# Side-chain replacements in a minibinder against a peptidase S24-like protein

The starting design is a three-helix minibinder of 67 residues, modelled against a peptidase S24-like protein from Bacillota.

Target sequence: MNSDLGNKKIFAKNLSYYMEFYSKTRNEICKDLGLSYTTFTSWLTGTNYPRIDKIESLAKYFNINKADLIEEKYKTNPSKEKLQSVRIPVLGYVIAGIPIDAIEDILDYEEISAELAATGDFFCLKVKGNSMEPTFTEGDVLVIRQQPDVESNEIAVVLVNGAEGTVKRIKKSSAGITLIGDNVSSFLPVFYTNEEIQQLPVKIIGKVIELRRSF

Starting design: SKERLDLIRGALYAIGFALVSLIDAGVSNEKVIKGAKKFVKLYKKYNIDDPELKYYNKKIEEFLKKQ

Backbone model:
Amino acid sequence: MNSDLGNKKIFAKNLSYYMEFYSKTRNEICKDLGLSYTTFTSWLTGTNYPRIDKIESLAKYFNINKADLIEEKYKTNPSKEKLQSVRIPVLGYVIAGIPIDAIEDILDYEEISAELAATGDFFCLKVKGNSMEPTFTEGDVLVIRQQPDVESNEIAVVLVNGAEGTVKRIKKSSAGITLIGDNVSSFLPVFYTNEEIQQLPVKIIGKVIELRRSF
Amino acid sequence: SKERLDLIRGALYAIGFALVSLIDAGVSNEKVIKGAKKFVKLYKKYNIDDPELKYYNKKIEEFLKKQ
Repeated sequence: MNSDLGNKKIFAKNLSYYMEFYSKTRNEICKDLGLSYTTFTSWLTGTNYPRIDKIESLAKYFNINKADLIEEKYKTNPSKEKLQSVRIPVLGYVIAGIPIDAIEDILDYEEISAELAATGDFFCLKVKGNSMEPTFTEGDVLVIRQQPDVESNEIAVVLVNGAEGTVKRIKKSSAGITLIGDNVSSFLPVFYTNEEIQQLPVKIIGKVIELRRSF
Repeated sequence: SKERLDLIRGALYAIGFALVSLIDAGVSNEKVIKGAKKFVKLYKKYNIDDPELKYYNKKIEEFLKKQ
């Protein structure tokens, strides 16, 4: 028996209800309360359960009681089959600008499990170039979860100076971040100070979750 | 079709997230402005009822007014 799973689902359902009722989005709430987008999304998807101080902040934000977020309003019928897969768009090659012109011509997709899809919002990019060899090679398809940050040593999609995007491994320190191309013999690491991250800017827009390659 | 609209919605999510991230950081280069204009056009064209896309569109329209 797993009461944590039930509590996570109940909280997620209640949170979604009050967001819809008060017409508040994830971005608005995270901005207003100083919350991590990735952490908040994990509460909304039922993946994690927030600490009590976060529940109190949300209750105050919506002008409701903590009980309104943590208690089941009514029992749901256990009637749905779990979906096998979810289709996500392939947006083309690693961002060479903002690829918005191609949206209407999107014919390519990848399928991910419903379990993975429940952890956030996903898209795909195709690898162009060799900066991440041998980890990625040109033509590989990357499955990316939208998120504004990653852990150290994870691979991220990064927009630098409002320029075209890049996919690099991230190393974090108190002084800034380093973008590492895994093809270290041909590509030097690039370090950005905390000031440069703010000023350029350097923006993480997603984490690479999977690599897909056909032979 | 519904499946095609779902793929377009996913693409708008990704692009909206990227645009708003840059706009919130104060970026206003020509690529961002061009992308912002196209986002608003596509959002209206497909009339997708989605609160996150509505939020992105609101932020992007506000940005465009300042340009």

Helix 1 lays Leu7, Ala11, Ala14 and Ile15 across a hydrophobic target surface that includes Pro89, Ile100, Ile103 and Phe123. Helix 2 covers the target from Ile100 to Glu104, and helix 3 lies near target Thr25, Arg26 and Asn27.

Every structure and binding outcome here is computed, and none is measured. Each mutant is made from, and compared with, the best design so far, called the template.

## Pro51Glu

Predicted affinity falls sharply with Pro51Glu. The helix 3 proline only grazes target Thr25, yet the mutant has no reliable placement on the target. So faint a contact does not explain the drop, and the template is unchanged.

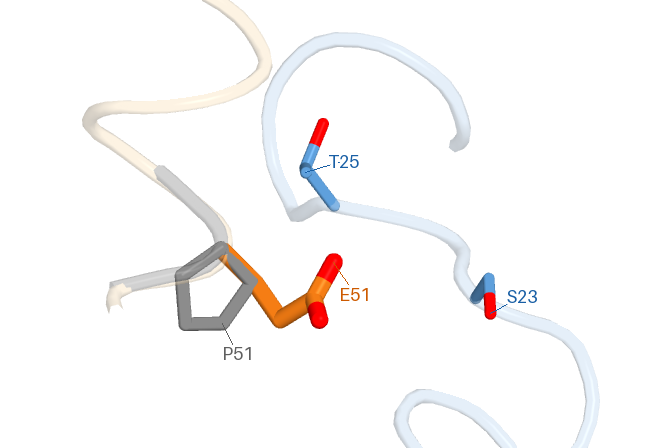
Pro51Glu overlaid on the template pose near target Ser23 and Thr25, with the old side chain gray, the new one orange and target residues blue. Dashes in these pictures mark polar contacts in a single prediction; the description keeps to bonds found in a majority of the models.

## Lys38Tyr/Pro51Thr

Lys38Tyr/Pro51Thr is far less likely to bind, by the model, and is dropped. In the template, Lys38 of helix 2 rests against target Ile100, while Pro51 is marginal. The mutant's pose is uncertain, and neither replacement can be singled out.

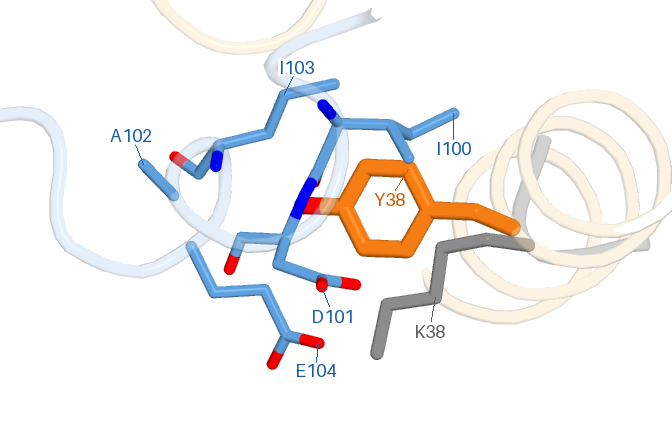
Lys38Tyr overlaid on the template pose beside target Ile100, Asp101 and Glu104.

## Lys45Asn

With Lys45Asn, predicted affinity falls steeply. Lys45 in helix 2 forms a salt bridge with target Glu104, which a short, neutral asparagine cannot reproduce. That loss may be why no dependable pose emerges. The lysine stays.

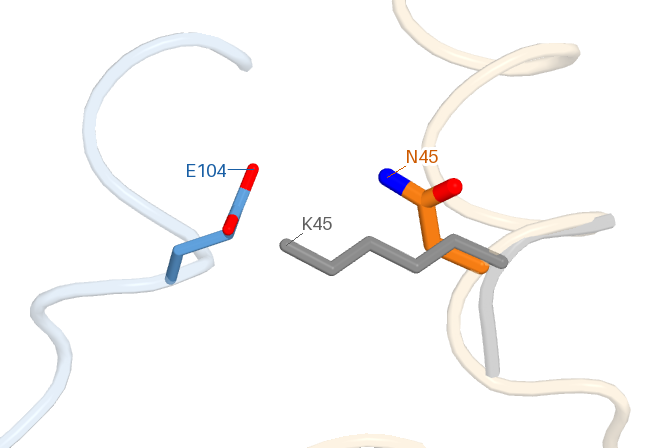
Lys45Asn overlaid on the template pose opposite target Glu104.

## Ala11Met

Ala11Met makes binding much less likely, by the model. The alanine fits against target Pro89 and Ile103, whereas the mutant cannot be placed reliably. Methionine is also hydrophobic but probably too large here, and Ala11 is retained.

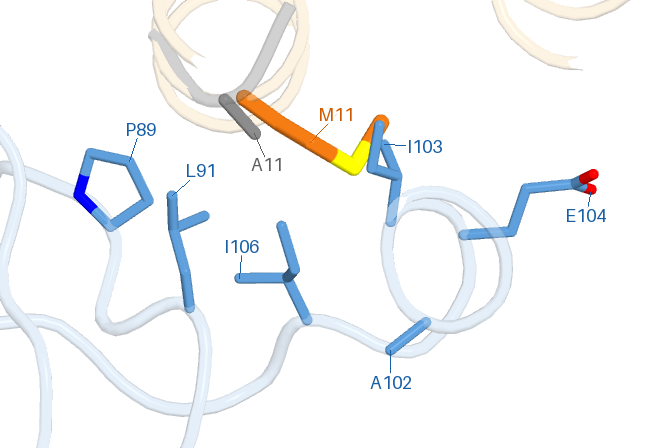
Ala11Met overlaid on the template pose among target Pro89, Leu91 and Ile103.

## Leu7Asp/Ile15Phe/Gly35Val

A large fall in predicted affinity rules out Leu7Asp/Ile15Phe/Gly35Val. In the template, Leu7 lies against target Arg87, Ile88, Pro89 and Tyr109, Ile15 meets target Ile98 through Ile100, and Gly35 skims target Ile100. A charge in the leucine's largely nonpolar site could be costly, as could the added bulk elsewhere, but the mutant gives no trustworthy pose to inspect.

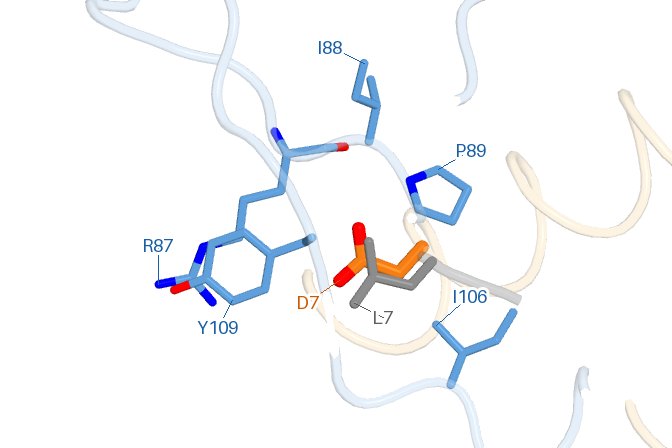
Leu7Asp overlaid on the template pose near target Arg87, Ile88, Pro89 and Tyr109.

## Glu52Lys/Tyr56Arg

Predicted affinity rises with Glu52Lys/Tyr56Arg, which becomes the template. Before, Glu52 pairs with target Arg26 and Tyr56 makes only glancing contacts. Now Lys52 lies against target Tyr17 and Phe21 and forms salt bridges with target Glu20 and Asp121. Arg56 engages both the carboxylate and the backbone of that same Glu20.

Binder Phe17 also gains contact with target Glu20 and Ser23, although Ala14 loses its backbone hydrogen bond to target Gln146. Together, the new positive charges appear to settle helix 3 on an acidic patch.

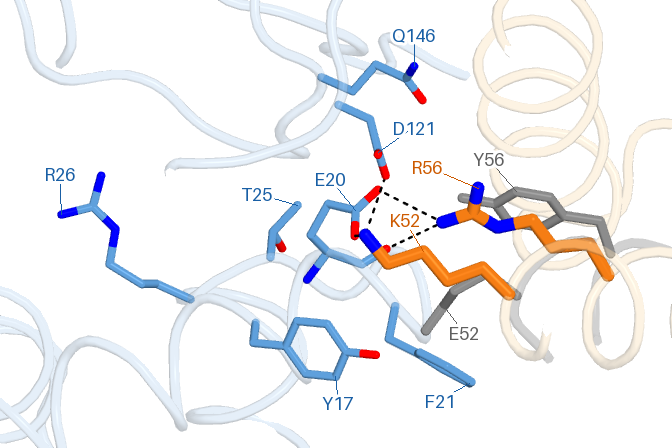
Glu52Lys/Tyr56Arg with target Tyr17, Glu20, Phe21, Arg26 and Asp121.

## Asp24Gln

The Asp24Gln mutant is less likely to bind, by the model, so Asp24 stays. This helix 1 aspartate brushes target Tyr22 and Lys24, while glutamine finds no lasting partner. The cost may be indirect: binder Phe17 loses target Glu20 and Ser23, and binder Lys52 loses target Tyr17.

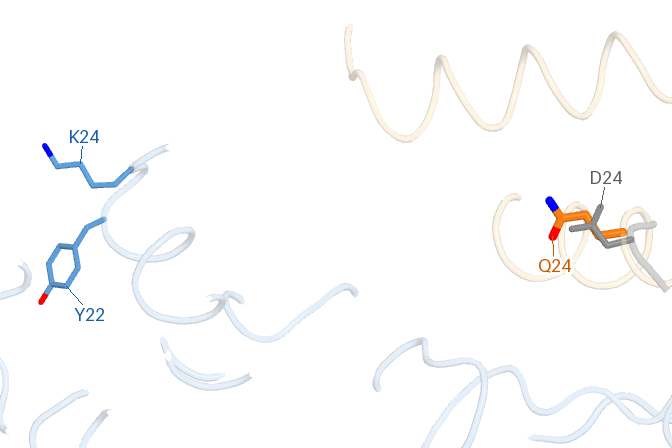
Asp24Gln beside target Tyr22 and Lys24.

## Ala11Gln/Leu12Gly/Val27Lys

Predicted affinity falls a long way for Ala11Gln/Leu12Gly/Val27Lys, and the template holds. Gln11 puts a polar amide among target Pro89, Leu91 and Ile103, and Gly12 gives up the leucine's contact with target Ile103. In the binder loop, Lys27 trades target Gly162 for hydrogen bonds to target Asn161 and the Leu200 backbone. Poorer hydrophobic matching along helix 1 plausibly outweighs those bonds.

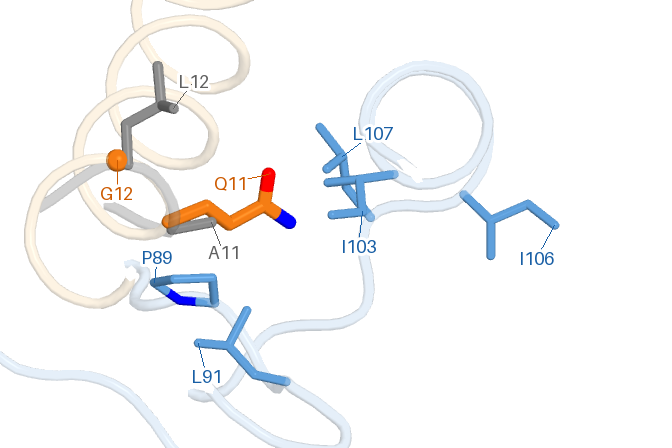
Ala11Gln/Leu12Gly with target Pro89, Leu91 and Ile103.

## Ala11Met alongside Lys52 and Arg56

Repeated on the current template, Ala11Met is again far less likely to bind, by the model, and is discarded. Ala11 here touches target Ile103, and the mutant has no settled pose. The new helix 3 salt bridges apparently cannot offset crowding under helix 1.

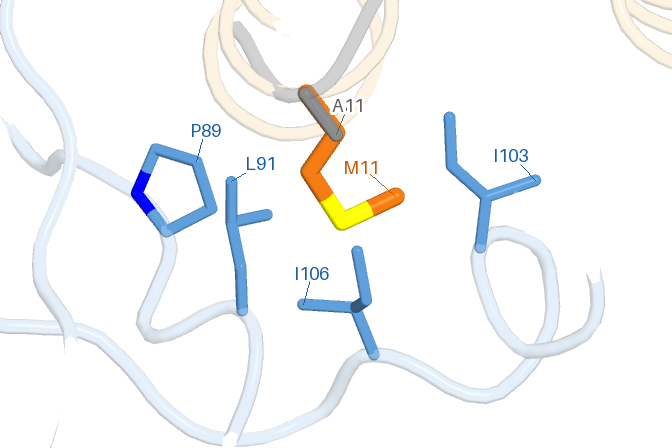
Ala11Met overlaid on the template pose near target Pro89, Leu91, Ile103 and Ile106.

## Gly10Arg/Gly35Lys/Pro51Glu

Gly10Arg/Gly35Lys/Pro51Glu is more likely to bind, by the model, and all three replacements are carried forward. Where the glycines hardly reach the target, Arg10 lies along target Ile88 and Pro89, and Lys35 hydrogen-bonds to the backbone of target Ala96. Glu51 keeps the proline's contact with target Phe21.

The added reach may explain the gain, though no replacement is isolated. Pro51Glu, harmful alone in the starting design, is tolerated in this setting.

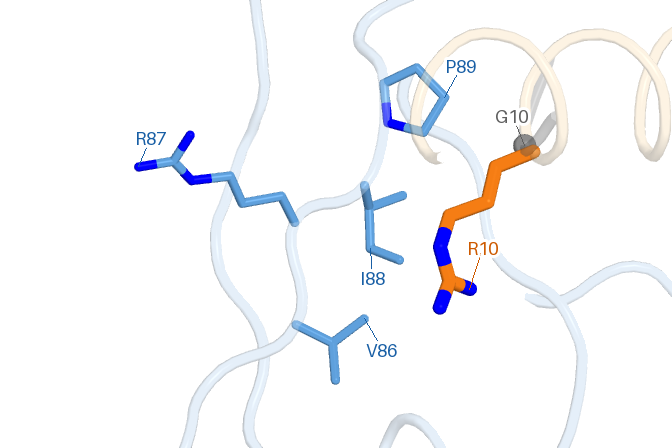
Gly10Arg beside target Val86, Arg87, Ile88 and Pro89.

## Ser21Tyr/Lys35Ile

With Ser21Tyr/Lys35Ile, predicted affinity falls sharply, and neither replacement is kept. No reliable pose is found. Isoleucine cannot make the lysine's hydrogen bond to target Ala96, and tyrosine may be too bulky where Ser21 skirts target Ser23, Lys203 and Ile205.

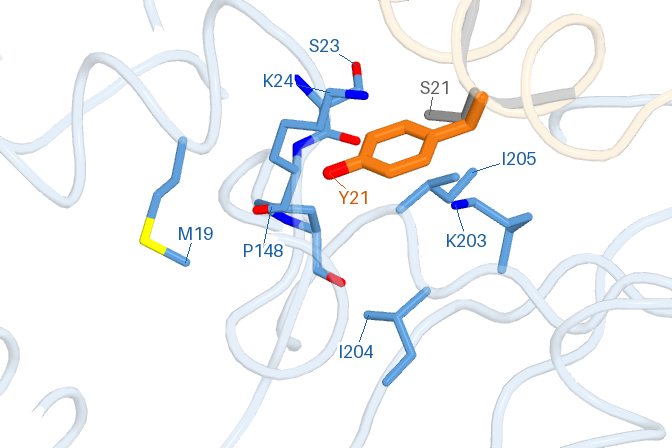
Ser21Tyr overlaid on the template pose near target Ser23, Lys203 and Ile205.

## Leu42Phe

Leu42Phe leaves predicted affinity about level. Both side chains cover target Ile100, Ile103 and Glu104, suggesting that this helix 2 site accepts either hydrophobic shape. A new hydrogen bond from binder Arg56 to the backbone of target Phe21 brings no clear benefit, and Leu42 stays.

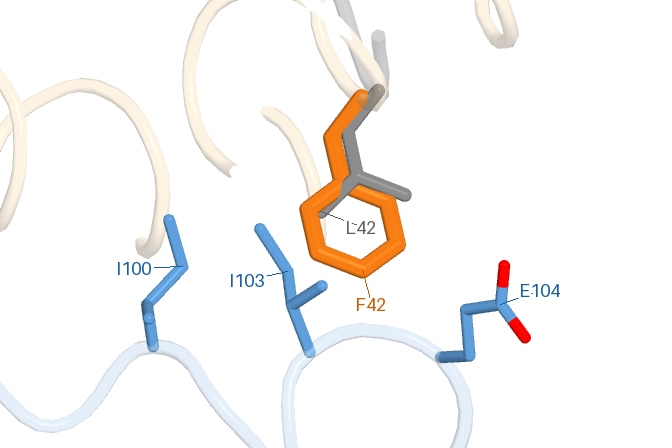
Leu42Phe against target Ile100, Ile103 and Glu104.

## Ile15Leu/Leu22Arg

By the model, Ile15Leu/Leu22Arg is much less likely to bind, and it is set aside. Position 15 exchanges target Ile100 for Ile98. Arg22 keeps the leucine's contacts with target Leu159 and Gly162 and adds a hydrogen bond to the latter's backbone. Elsewhere, binder Arg56 loses its salt bridge to target Glu20 and Val27 leaves target Gly162, so the pair may disturb how the whole binder sits.

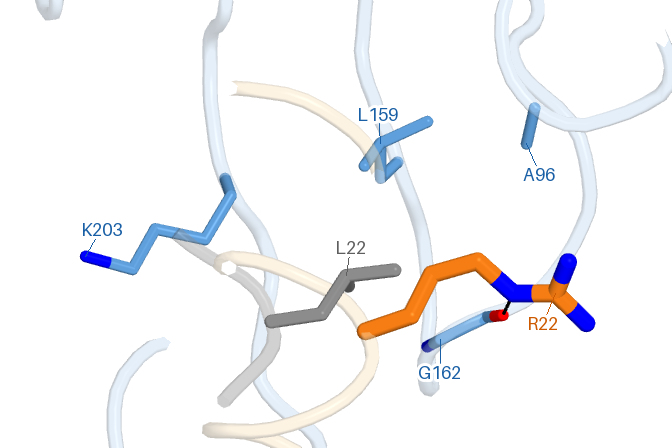
Leu22Arg with target Ala96, Leu159, Gly162 and Lys203.

## Tyr13Arg

Tyr13Arg raises predicted affinity and joins the template. The helix 1 tyrosine simply leans on target Asp121, whereas arginine keeps that contact and adds a salt bridge. Binder Ala11 also regains target Pro89. Charge pairing is the likeliest reason for this single replacement's benefit.

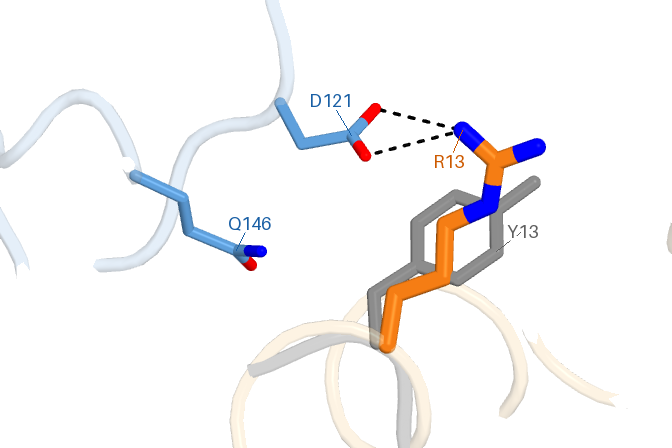
Tyr13Arg near target Asp121 and Gln146.

## Val27Leu

The Val27Leu mutant is about as likely to bind as the template, by the model. Either loop residue touches target Gly162 and Pro201. Binder Ala18, Leu19 and Lys35 pick up contacts with target Ile98 without an evident advantage, so Val27 remains.

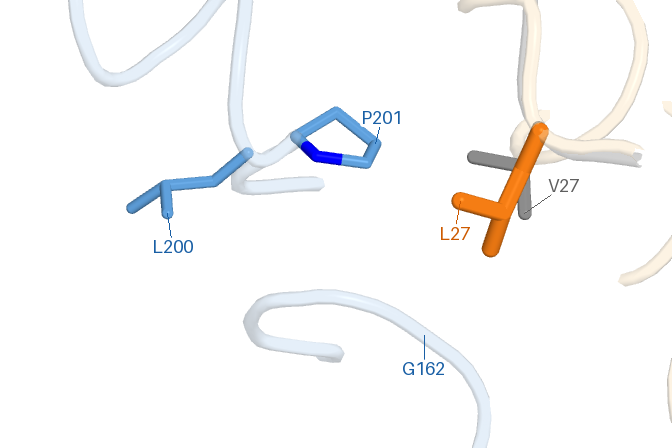
Val27Leu beside target Gly162, Leu200 and Pro201.

## Ser21Trp

Predicted affinity falls with Ser21Trp. The serine makes only light contact, while tryptophan spreads over target Ser23, Thr25, Pro148 and Lys203. These added contacts do not explain the decline, though the ring may be awkward to accommodate. The template keeps Ser21.

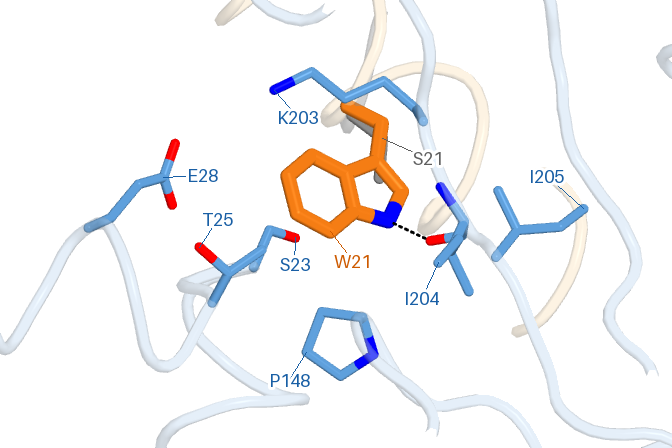
Ser21Trp among target Ser23, Thr25, Pro148 and Lys203.

## Arg13Pro/Leu22Val/Lys35Gly

Binding is less likely, by the model, with Arg13Pro/Leu22Val/Lys35Gly, which is not adopted. Pro13 loses the salt bridge to target Asp121 and may strain helix 1. Gly35 gives up hydrogen bonds to the backbone of target Ala96 and Gly97. Val22 still reaches target Leu159, so the other two replacements seem the likelier causes.

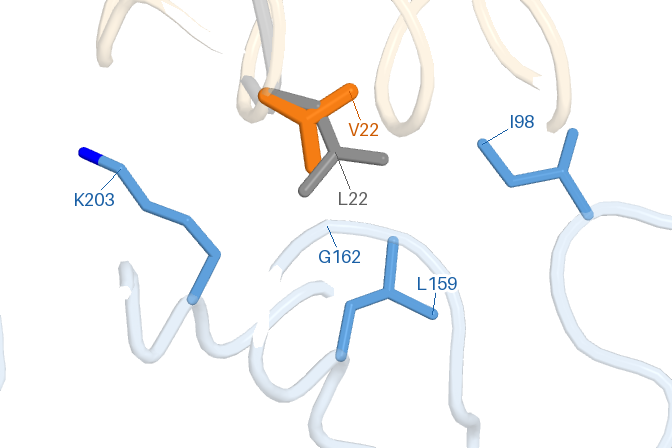
Leu22Val with target Ile98, Leu159, Gly162 and Lys203.

## Arg10Gly/Arg13Tyr/Lys35Gly

Arg10Gly/Arg13Tyr/Lys35Gly restores three starting residues, and predicted affinity falls. The binder loses Arg10's hold on target Ile88 and Pro89, Arg13's salt bridge to target Asp121, and Lys35's bonds to the target backbone. This supports their value as a group, and all three stay in the template.

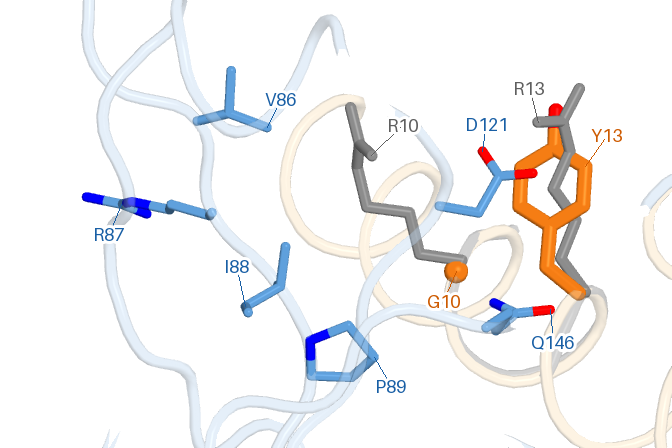
Arg10Gly/Arg13Tyr near target Ile88, Pro89, Asp121 and Gln146.

## The final design

The best design is the template reached with Tyr13Arg, carrying Gly10Arg/Tyr13Arg/Gly35Lys/Pro51Glu/Glu52Lys/Tyr56Arg. By the model, it is far more likely to bind than the starting design, and its interface is predicted with confidence.

Final sequence: SKERLDLIRRALRAIGFALVSLIDAGVSNEKVIKKAKKFVKLYKKYNIDDEKLKYRNKKIEEFLKKQ

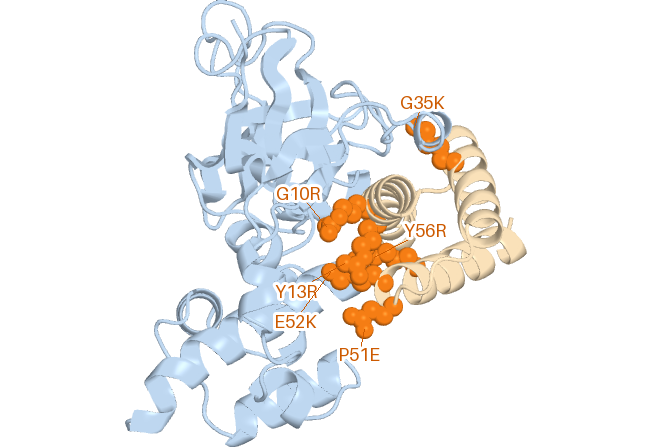
The final complex, with the target pale blue, the binder pale orange and side chains that differ from the start as orange spheres.

## What this target wants from a binder

The predictions favor a closely fitted hydrophobic center. Binder Leu7 and a small Ala11 sit at target Pro89, while Leu12, Ile15 and Leu42 cover the surface around target Ile100 and Ile103. Binder Phe17, Leu22 and Val27 extend the contact to target Ile205, Leu159 and Pro201, respectively. Phenylalanine at 42 or leucine at 27 is tolerated without gain.

Around that center, they favor long, positively charged side chains. Binder Arg13, Lys52 and Arg56 address the patch formed by target Asp121 and Glu20, and Lys38 and Lys45 pair with target Asp101 and Glu104. Arg10 lies along the target strand at Ile88, and Lys35 reaches the target backbone at Ala96 and Gly97. Of these, only Arg13 and Lys45 are supported by single replacements.

The predictions disfavor larger residues at binder position 11, big aromatics at 21, glutamine at 24 and asparagine at 45. Combinations that put a charge at 7, 22 or 27 also fare poorly, though the blame cannot be assigned to one position. Extra contact alone does not reliably raise predicted affinity, and a match in size and charge appears to matter more.